The target is a bacterial TfoX N-terminal domain-containing protein, and the sequence studied may represent just one of its domains. Its binding site spans several strands and adjoining loops, where methionines and other nonpolar residues lie alongside charged side chains.

Target sequence: MAYDTGLAERIREQLRGNLYITEKKMFGGLCFLHDGNMLCGIVKDELMLRTGPDLYAILLTKPYAREMDFTGRPMKGMLIVETQGFSEDTDLKWWLDQVLVFVSALPPKVNQKRLPTARP

The binder is a nanobody with the starting sequence: ELQLVESGGGLVQAGGSLTVSCAASGDFSGFPNVGWSRQAPGKERELVAEIVSRGRLNYADTVKGRFTISRDNAKNTLYLQMNSLKPEDTAMYYCAAFVILPDSQAVDHWGQGTQVTVSG

Modelled complex:
């Protein structure tokens, strides 16, 4: 697997008892959903976070946080935290708490876990 | 609709070289991870190479030093240069991407694959 399974276990521990959390294995990563809405993910050893529009600019100023800028076009409302930014469990909990406030308030996504894909 | 189309597969002698390509029908913006997996007959699909956030590269141990992944963002094309090919590299090679849609939904996109056969 291409993602840090130790980080996955740390996230599972922090989210223990939240019955709305599900996981979705991705190419090279792992995604955590809250009631069908993307909450956070792991890409290799980095933490991907869905902050939403209101917290994005503020959270981006935190150490080790950066834009999710894969092709020179940052995706607003999503950010990456490098490993040093969540090395302690209290830091990881803090990050997850921030994004849970936004994501847990979203309407459920019961029928949109995956879009149909067609190949020529 | 994003489509990934592989090309460049074929028959090659052991010790030879081959480059496979993956053309995307759309912008790679917002993709946390893109790369290549392969599947030999009767075996599980395995990660071969990936480009992760900020252009970091990751390779399976079995291909390190022999394979090189690269990307041309202007052409929306992903490449895998394969050198020193071995019969064990014979597989269907798939281009894949972990994609975040505009509504923040995480999905996988996979190509149909291109066959690489190493004789000798």
């Amino acid at each position: 697997m291409a993602y840090d399974t130790g980080l996955a276990e740390r996230i599972r521990e922090q989210l223990r008892g939240n019955l709305y959390i599900t996981e979705k294995k991705m190419f090279g990563g792992l995604c955590f959903l809250h009631d069908g809405n993307m909450l956070c993910g792991i890409v290799k050893d980095e933490l991907m976070l869905r902050t939403g529009p209101d917290l994005y600019a503020i959270l981006l100023t935190k150490p080790y946080a950066r834009e999710m800028d894969f092709t020179g076009r940052p995706m607003k409302g999503m950010l990456i935290v490098e490993t040093q930014g969540f090395s302690e469990d209290t830091d990881l909990k803090w990050w997850l708490d921030q994004v849970l406030v936004f994501v847990s308030a979203l309407p459920p996504k019961v029928n949109q876990k995956r879009l149909p894909t067609a190949r020529p | 609709e994003l489509q990934l189309v592989e090309s460049g597969g074929g028959l090659v002698q052991a010790g030879g070289s081959l480059t496979v390509s993956c053309a995307a029908s759309g912008d790679f913006s917002g993709f946390p991870n893109v790369g290549w997996s392969r599947q030999a007959p009767g075996k599980e699909r395995e990660l071969v190479a990936e480009i992760v956030s900020r252009g970091r590269l990751n390779y399976a141990d079995t291909v390190k030093g022999r394979f090189t992944i690269s990307r041309d963002n202007a052409k929306n094309t992903l490449y895998l240069q394969m050198n020193s090919l071995k019969p064990e590299d014979t597989a269907m090679y798939y281009c894949a991407a972990f994609v975040i849609l505009p509504d923040s939904q995480a999905v996988d996109h996979w190509g149909q694959g291109t066959q690489v056969t190493v004789s000798g």

Each chain is numbered sequentially, without an antibody numbering scheme. All structures and binding effects are computed predictions, and experiments might show something different. The starting design serves as the current lead until a variant outranks it.

The first swap, S53Q, changes a CDR2 serine that hydrogen-bonds to target R66. The variant ranks about level with the current lead and is set aside. Glutamine rests against target I80 instead, so one modest contact may simply replace another.

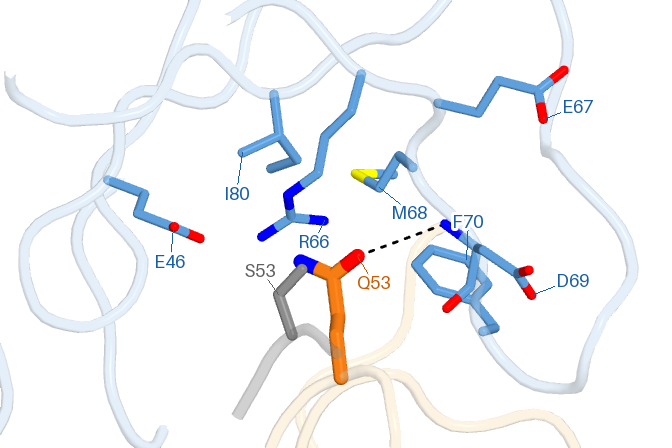
S53Q near target R66 and I80, with the old side chain in gray, the new one in orange and target residues in blue. In every panel, a dashed line is a polar contact in that particular model; the text goes by what most predictions agree on, which may be fewer bonds.

F98E and V107F come together in CDR3, where F98 lies against target M26, G29, V43 and M48, and V107 only grazes target K24, M26 and L115. The pair is predicted to destabilize the complex severely. No reliable binding pose emerges. A carboxylate on a nonpolar patch is a plausible cause, although the effects of the two swaps cannot be separated.

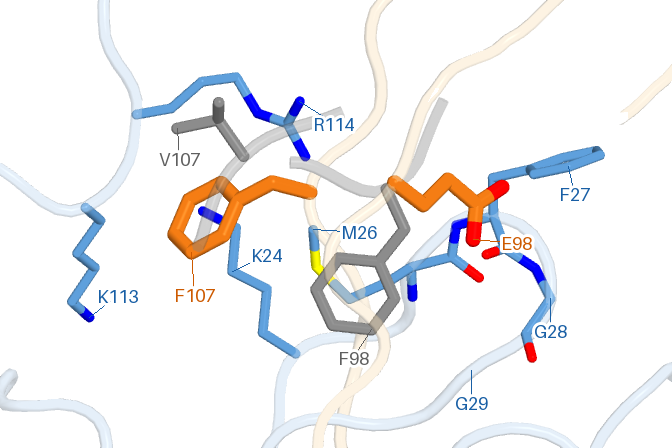
F98E and V107F, laid onto the earlier design's pose, near target K24, M26 and G29.

Q105M replaces a CDR3 glutamine that brushes target K109 and L115. Predicted binding is essentially unchanged, and the current lead stands. Methionine only skims target K109, apparently finding little surface on which to bury itself.

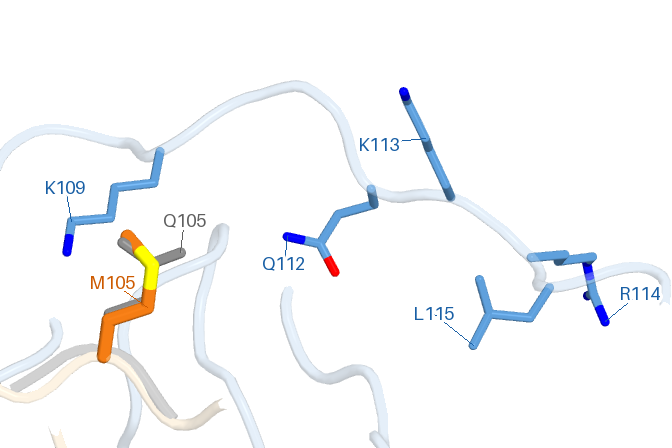
Q105M beside target K109 and L115.

Q105E gives the same glutamine, with its light contacts to target K109 and L115, a negative charge. This variant ranks neither clearly higher nor lower, so glutamine stays. Glutamate remains at the edge of target K109 without forming a salt bridge, which suggests that a nearby opposite charge is not enough. Elsewhere, binder S29 gains a hydrogen bond to target T71, while binder F98 loses contact with target M48.

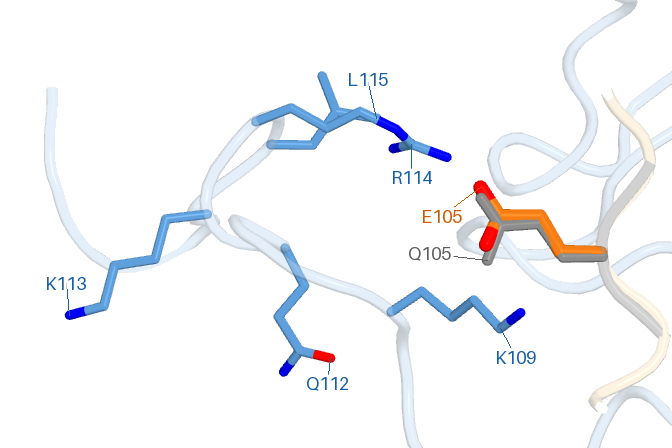
Q105E beside target K109, K113 and R114.

E50H and N58W alter two CDR2 residues, which touch target F27 and K44, respectively. The result is a poorer predicted binder. It cannot be placed on the target with confidence, so contacts do not explain the loss, and either ring could be responsible.

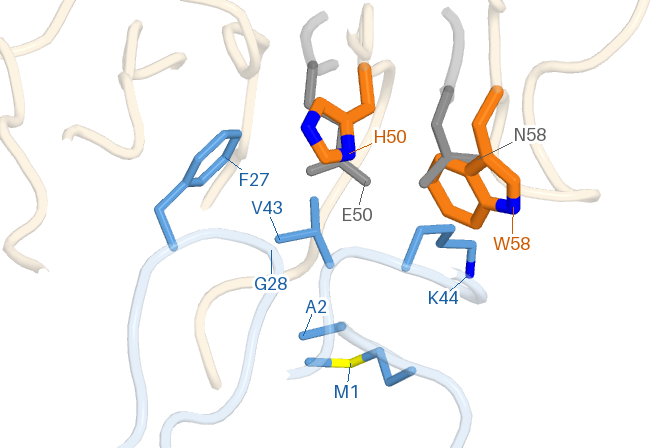
E50H and N58W near target F27, V43 and K44.

A106Q lengthens a CDR3 residue whose backbone hydrogen-bonds to target K24. The variant ranks far lower than the current lead. Its pose is uncertain, but a long, polar side chain may fit badly where the binder's backbone approaches the target so closely.

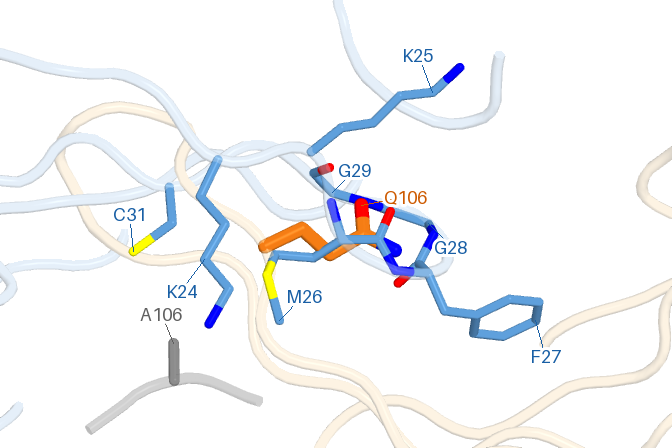
A106Q, laid onto the earlier design's pose, near target K24, M26 and C31.

V52L and A106P combine a swap in CDR2, where valine contacts target V43 and K44, with one at the alanine bonded to target K24. Together they are predicted to stabilize the complex, and this variant becomes the current lead. Leucine rests on target K44, while proline keeps the backbone hydrogen bond and adds contacts with target M26, C31 and M38. Its compact, nonpolar ring probably suits these sulfur-containing side chains and may stiffen the loop, although neither swap is tested alone.

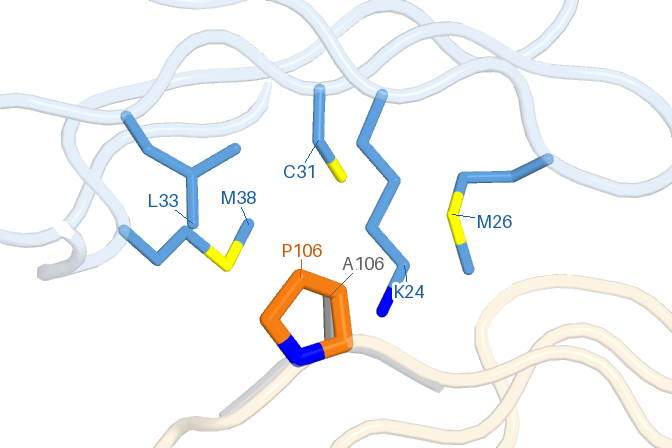
A106P among target K24, M26, C31 and M38.

F98K places lysine in CDR3 where phenylalanine now touches target M26, C31, V43 and M48. The variant is a much poorer predicted binder and is dropped. No dependable pose is found. Because this swap stands alone, it strengthens the inference that the patch rejects charge, which is costly to remove from water without a partner.

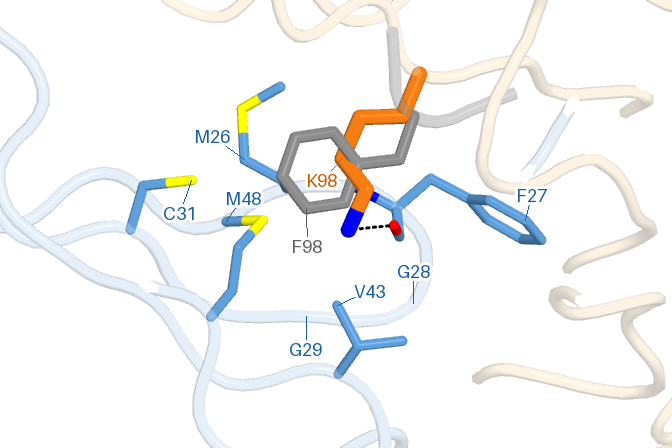
F98K near target M26, C31, V43 and M48.

R54K changes a CDR2 arginine that forms a salt bridge with target E82 and lies against the like-charged target R66. The ranking scarcely moves, and arginine is retained. Lysine reproduces these interactions, so either positive side chain seems adequate.

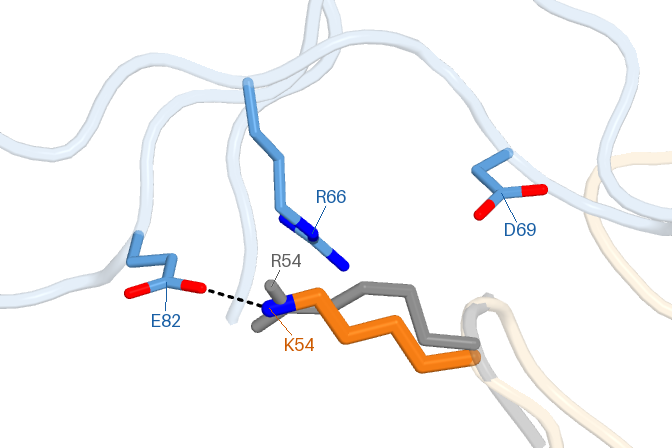
R54K with target R66, D69 and E82.

In CDR1, F28L replaces a phenylalanine that has no persistent contact with the target. The predicted stability of the complex stays about the same, leaving the current lead in place. Leucine makes no lasting contact either, consistent with a position outside the interface.

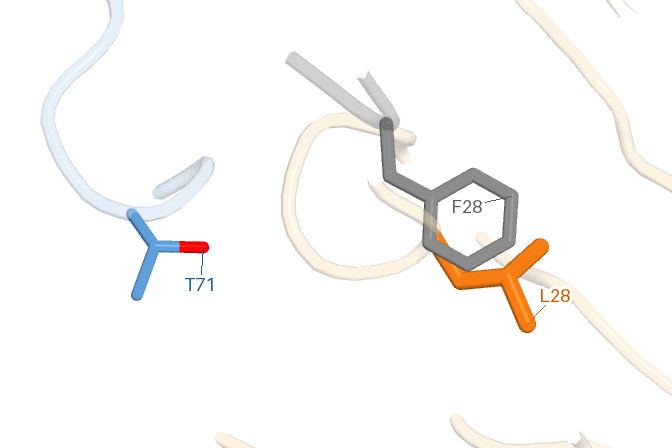
F28L with target T71.

S104F puts an aromatic ring on a CDR3 residue that touches target R50. This variant ranks far higher and takes over as the current lead. Phenylalanine keeps that contact and also reaches target M75 and M78. Flexible methionine side chains fit well around aromatic rings, so the gain likely comes from burying nonpolar surface beyond the reach of serine.

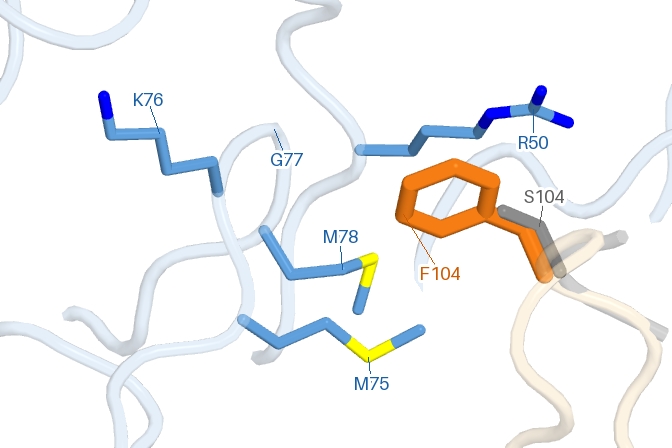
S104F among target R50, M75 and M78.

F104N exchanges that ring, seated against target R50, M75 and M78, for a small amide. The swap is predicted to destabilize the complex, so phenylalanine stays. Asparagine retains target R50 and M78 but loses M75. Binder I100 also parts from target M68, and binder D103 loses a backbone hydrogen bond with target K109. New hydrogen bonds from binder Q105 to the target backbone at G36 and M38 apparently fail to compensate, supporting the value of nonpolar bulk at position 104.

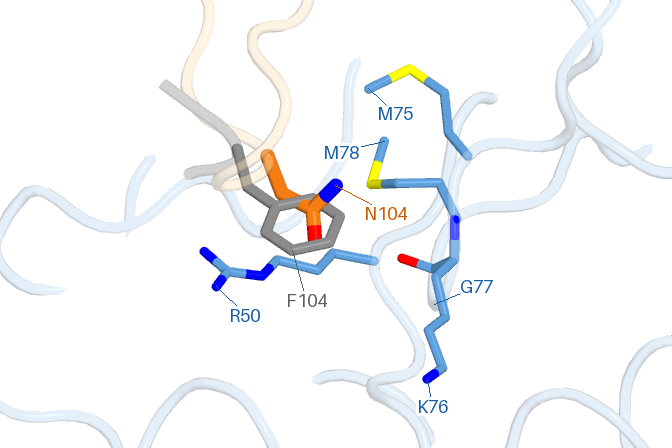
F104N among target R50, M75 and M78.

F31I alters a CDR1 phenylalanine that makes only glancing contact with target F70. The variant is a better predicted binder and is carried forward as the current lead. Isoleucine settles against target F70. Its neighbor P32 shifts from that ring to target M48 and M68, and binder N33 gains contact with target V43. The smaller, branched side chain may let this stretch of the loop sit more snugly.

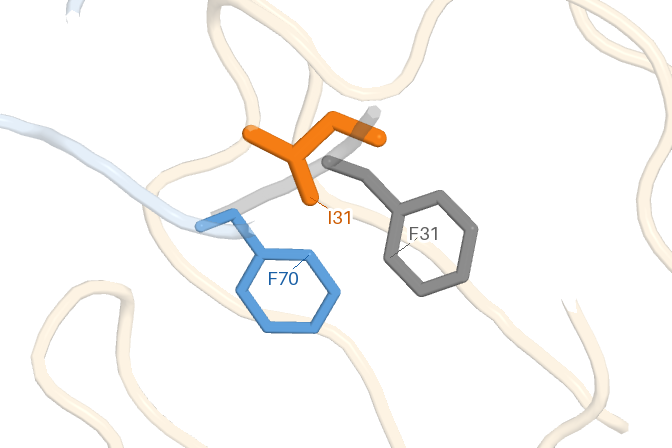
F31I beside target F70.

S29F and A97I enlarge two lightly engaged residues, a CDR1 serine near target R73 and a CDR3 alanine near target F27. The combination ranks lower and is not kept. The new phenylalanine reaches target M75, whereas isoleucine still only grazes target F27. Binder F98 gains contact with target F27, but binder N33, I100 and F104 lose target V43, M68 and M75, respectively. The added ring may compete with binder F104 for the same methionine, though neither swap can be blamed individually.

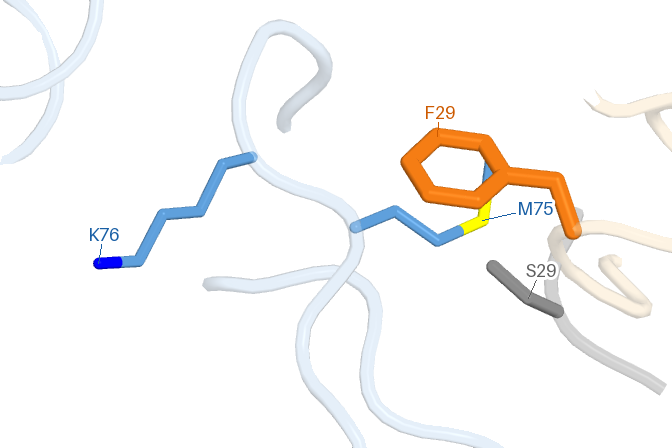
S29F near target M75 and K76, with the old binder laid onto the new pose.

F98S removes the CDR3 ring that covers target M26, C31, V43 and M48. The variant ranks about the same as the current lead, which is retained. Serine gives up that packing and hydrogen-bonds to the backbone of target F27, while binder I100 and Q105 lose contact with target M78 and K109, respectively. The new bond may offset these losses. Read alongside the lysine and glutamate variants, this suggests that avoiding charge matters more at position 98 than keeping a ring.

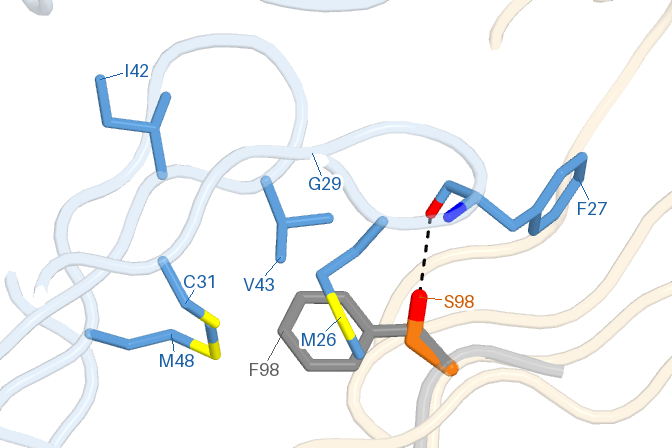
F98S near target M26, F27, V43 and M48.

P32M and P106W replace two prolines. The one in CDR1 contacts target M48 and M68, and the one in CDR3 lies against target M26, C31, L33 and M38 while its backbone bonds to target K24. These swaps yield a poorer predicted binder. Both new side chains keep the old packing partners, but tryptophan touches target K24 without the hydrogen bond. Binder I100 gains target M48, whereas binder N33 and L52 lose target V43 and binder I51 loses target F70. Extra bulk or reduced loop rigidity could be responsible, at either position.

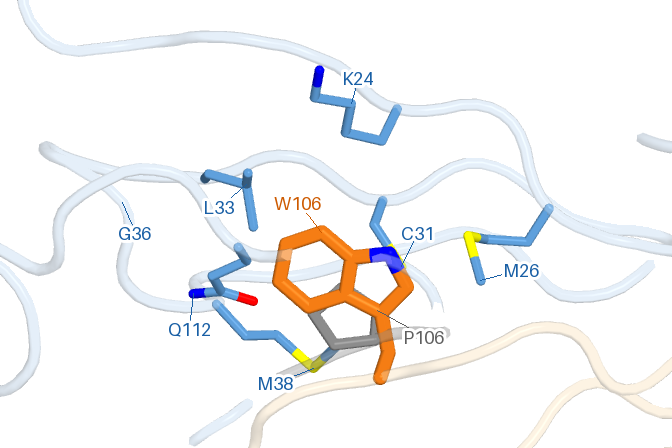
P106W among target K24, M26, C31, L33 and M38.

The best design overall carries F31I, V52L, S104F and A106P. It ranks far higher than the start, and its interface is predicted with confidence.

Final sequence: ELQLVESGGGLVQAGGSLTVSCAASGDFSGIPNVGWSRQAPGKERELVAEILSRGRLNYADTVKGRFTISRDNAKNTLYLQMNSLKPEDTAMYYCAAFVILPDFQPVDHWGQGTQVTVSG

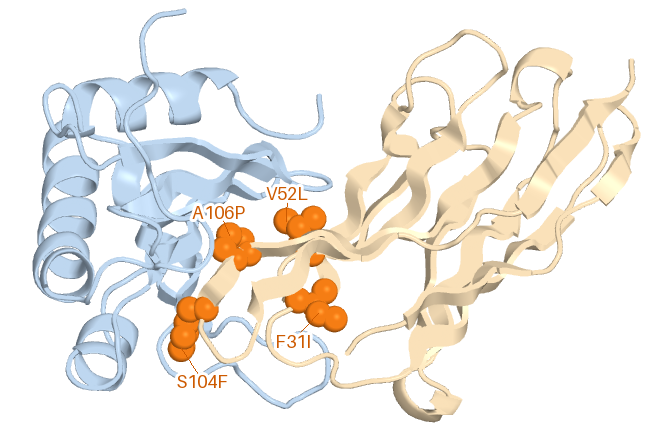
The whole final complex, with the target in pale blue, the binder in pale orange and side chains that differ from the start as orange spheres.

The predictions favor a binder that fits nonpolar side chains closely onto this target's methionine-rich surface. The clearest preference is for a large nonpolar residue, here phenylalanine, at binder position 104, against target R50, M75 and M78. Isoleucine at 31 suits target F70, and proline at 106 is favored together with leucine at 52. Position 98 accepts either phenylalanine or serine, both uncharged.

Around these positions, the modelled interface encloses target F27 with binder N33, L47, A96, D108 and W110, and binder I100 meets several target methionines. Salt bridges join binder R54 to target E82, binder R56 to target D45 and E46, and binder D103 to target K109. Of these supporting residues only R54 is varied, and lysine serves about as well. The swaps tried at binder positions 28, 53 and 105 also make little difference.

The predictions argue against charge at binder position 98, glutamine at 106 and a small polar residue at 104. They also disfavor the bulkier pairs tried at 50 and 58, at 29 and 97, and at 32 and 106. Added size appears useful where it reaches new nonpolar surface without displacing existing contacts.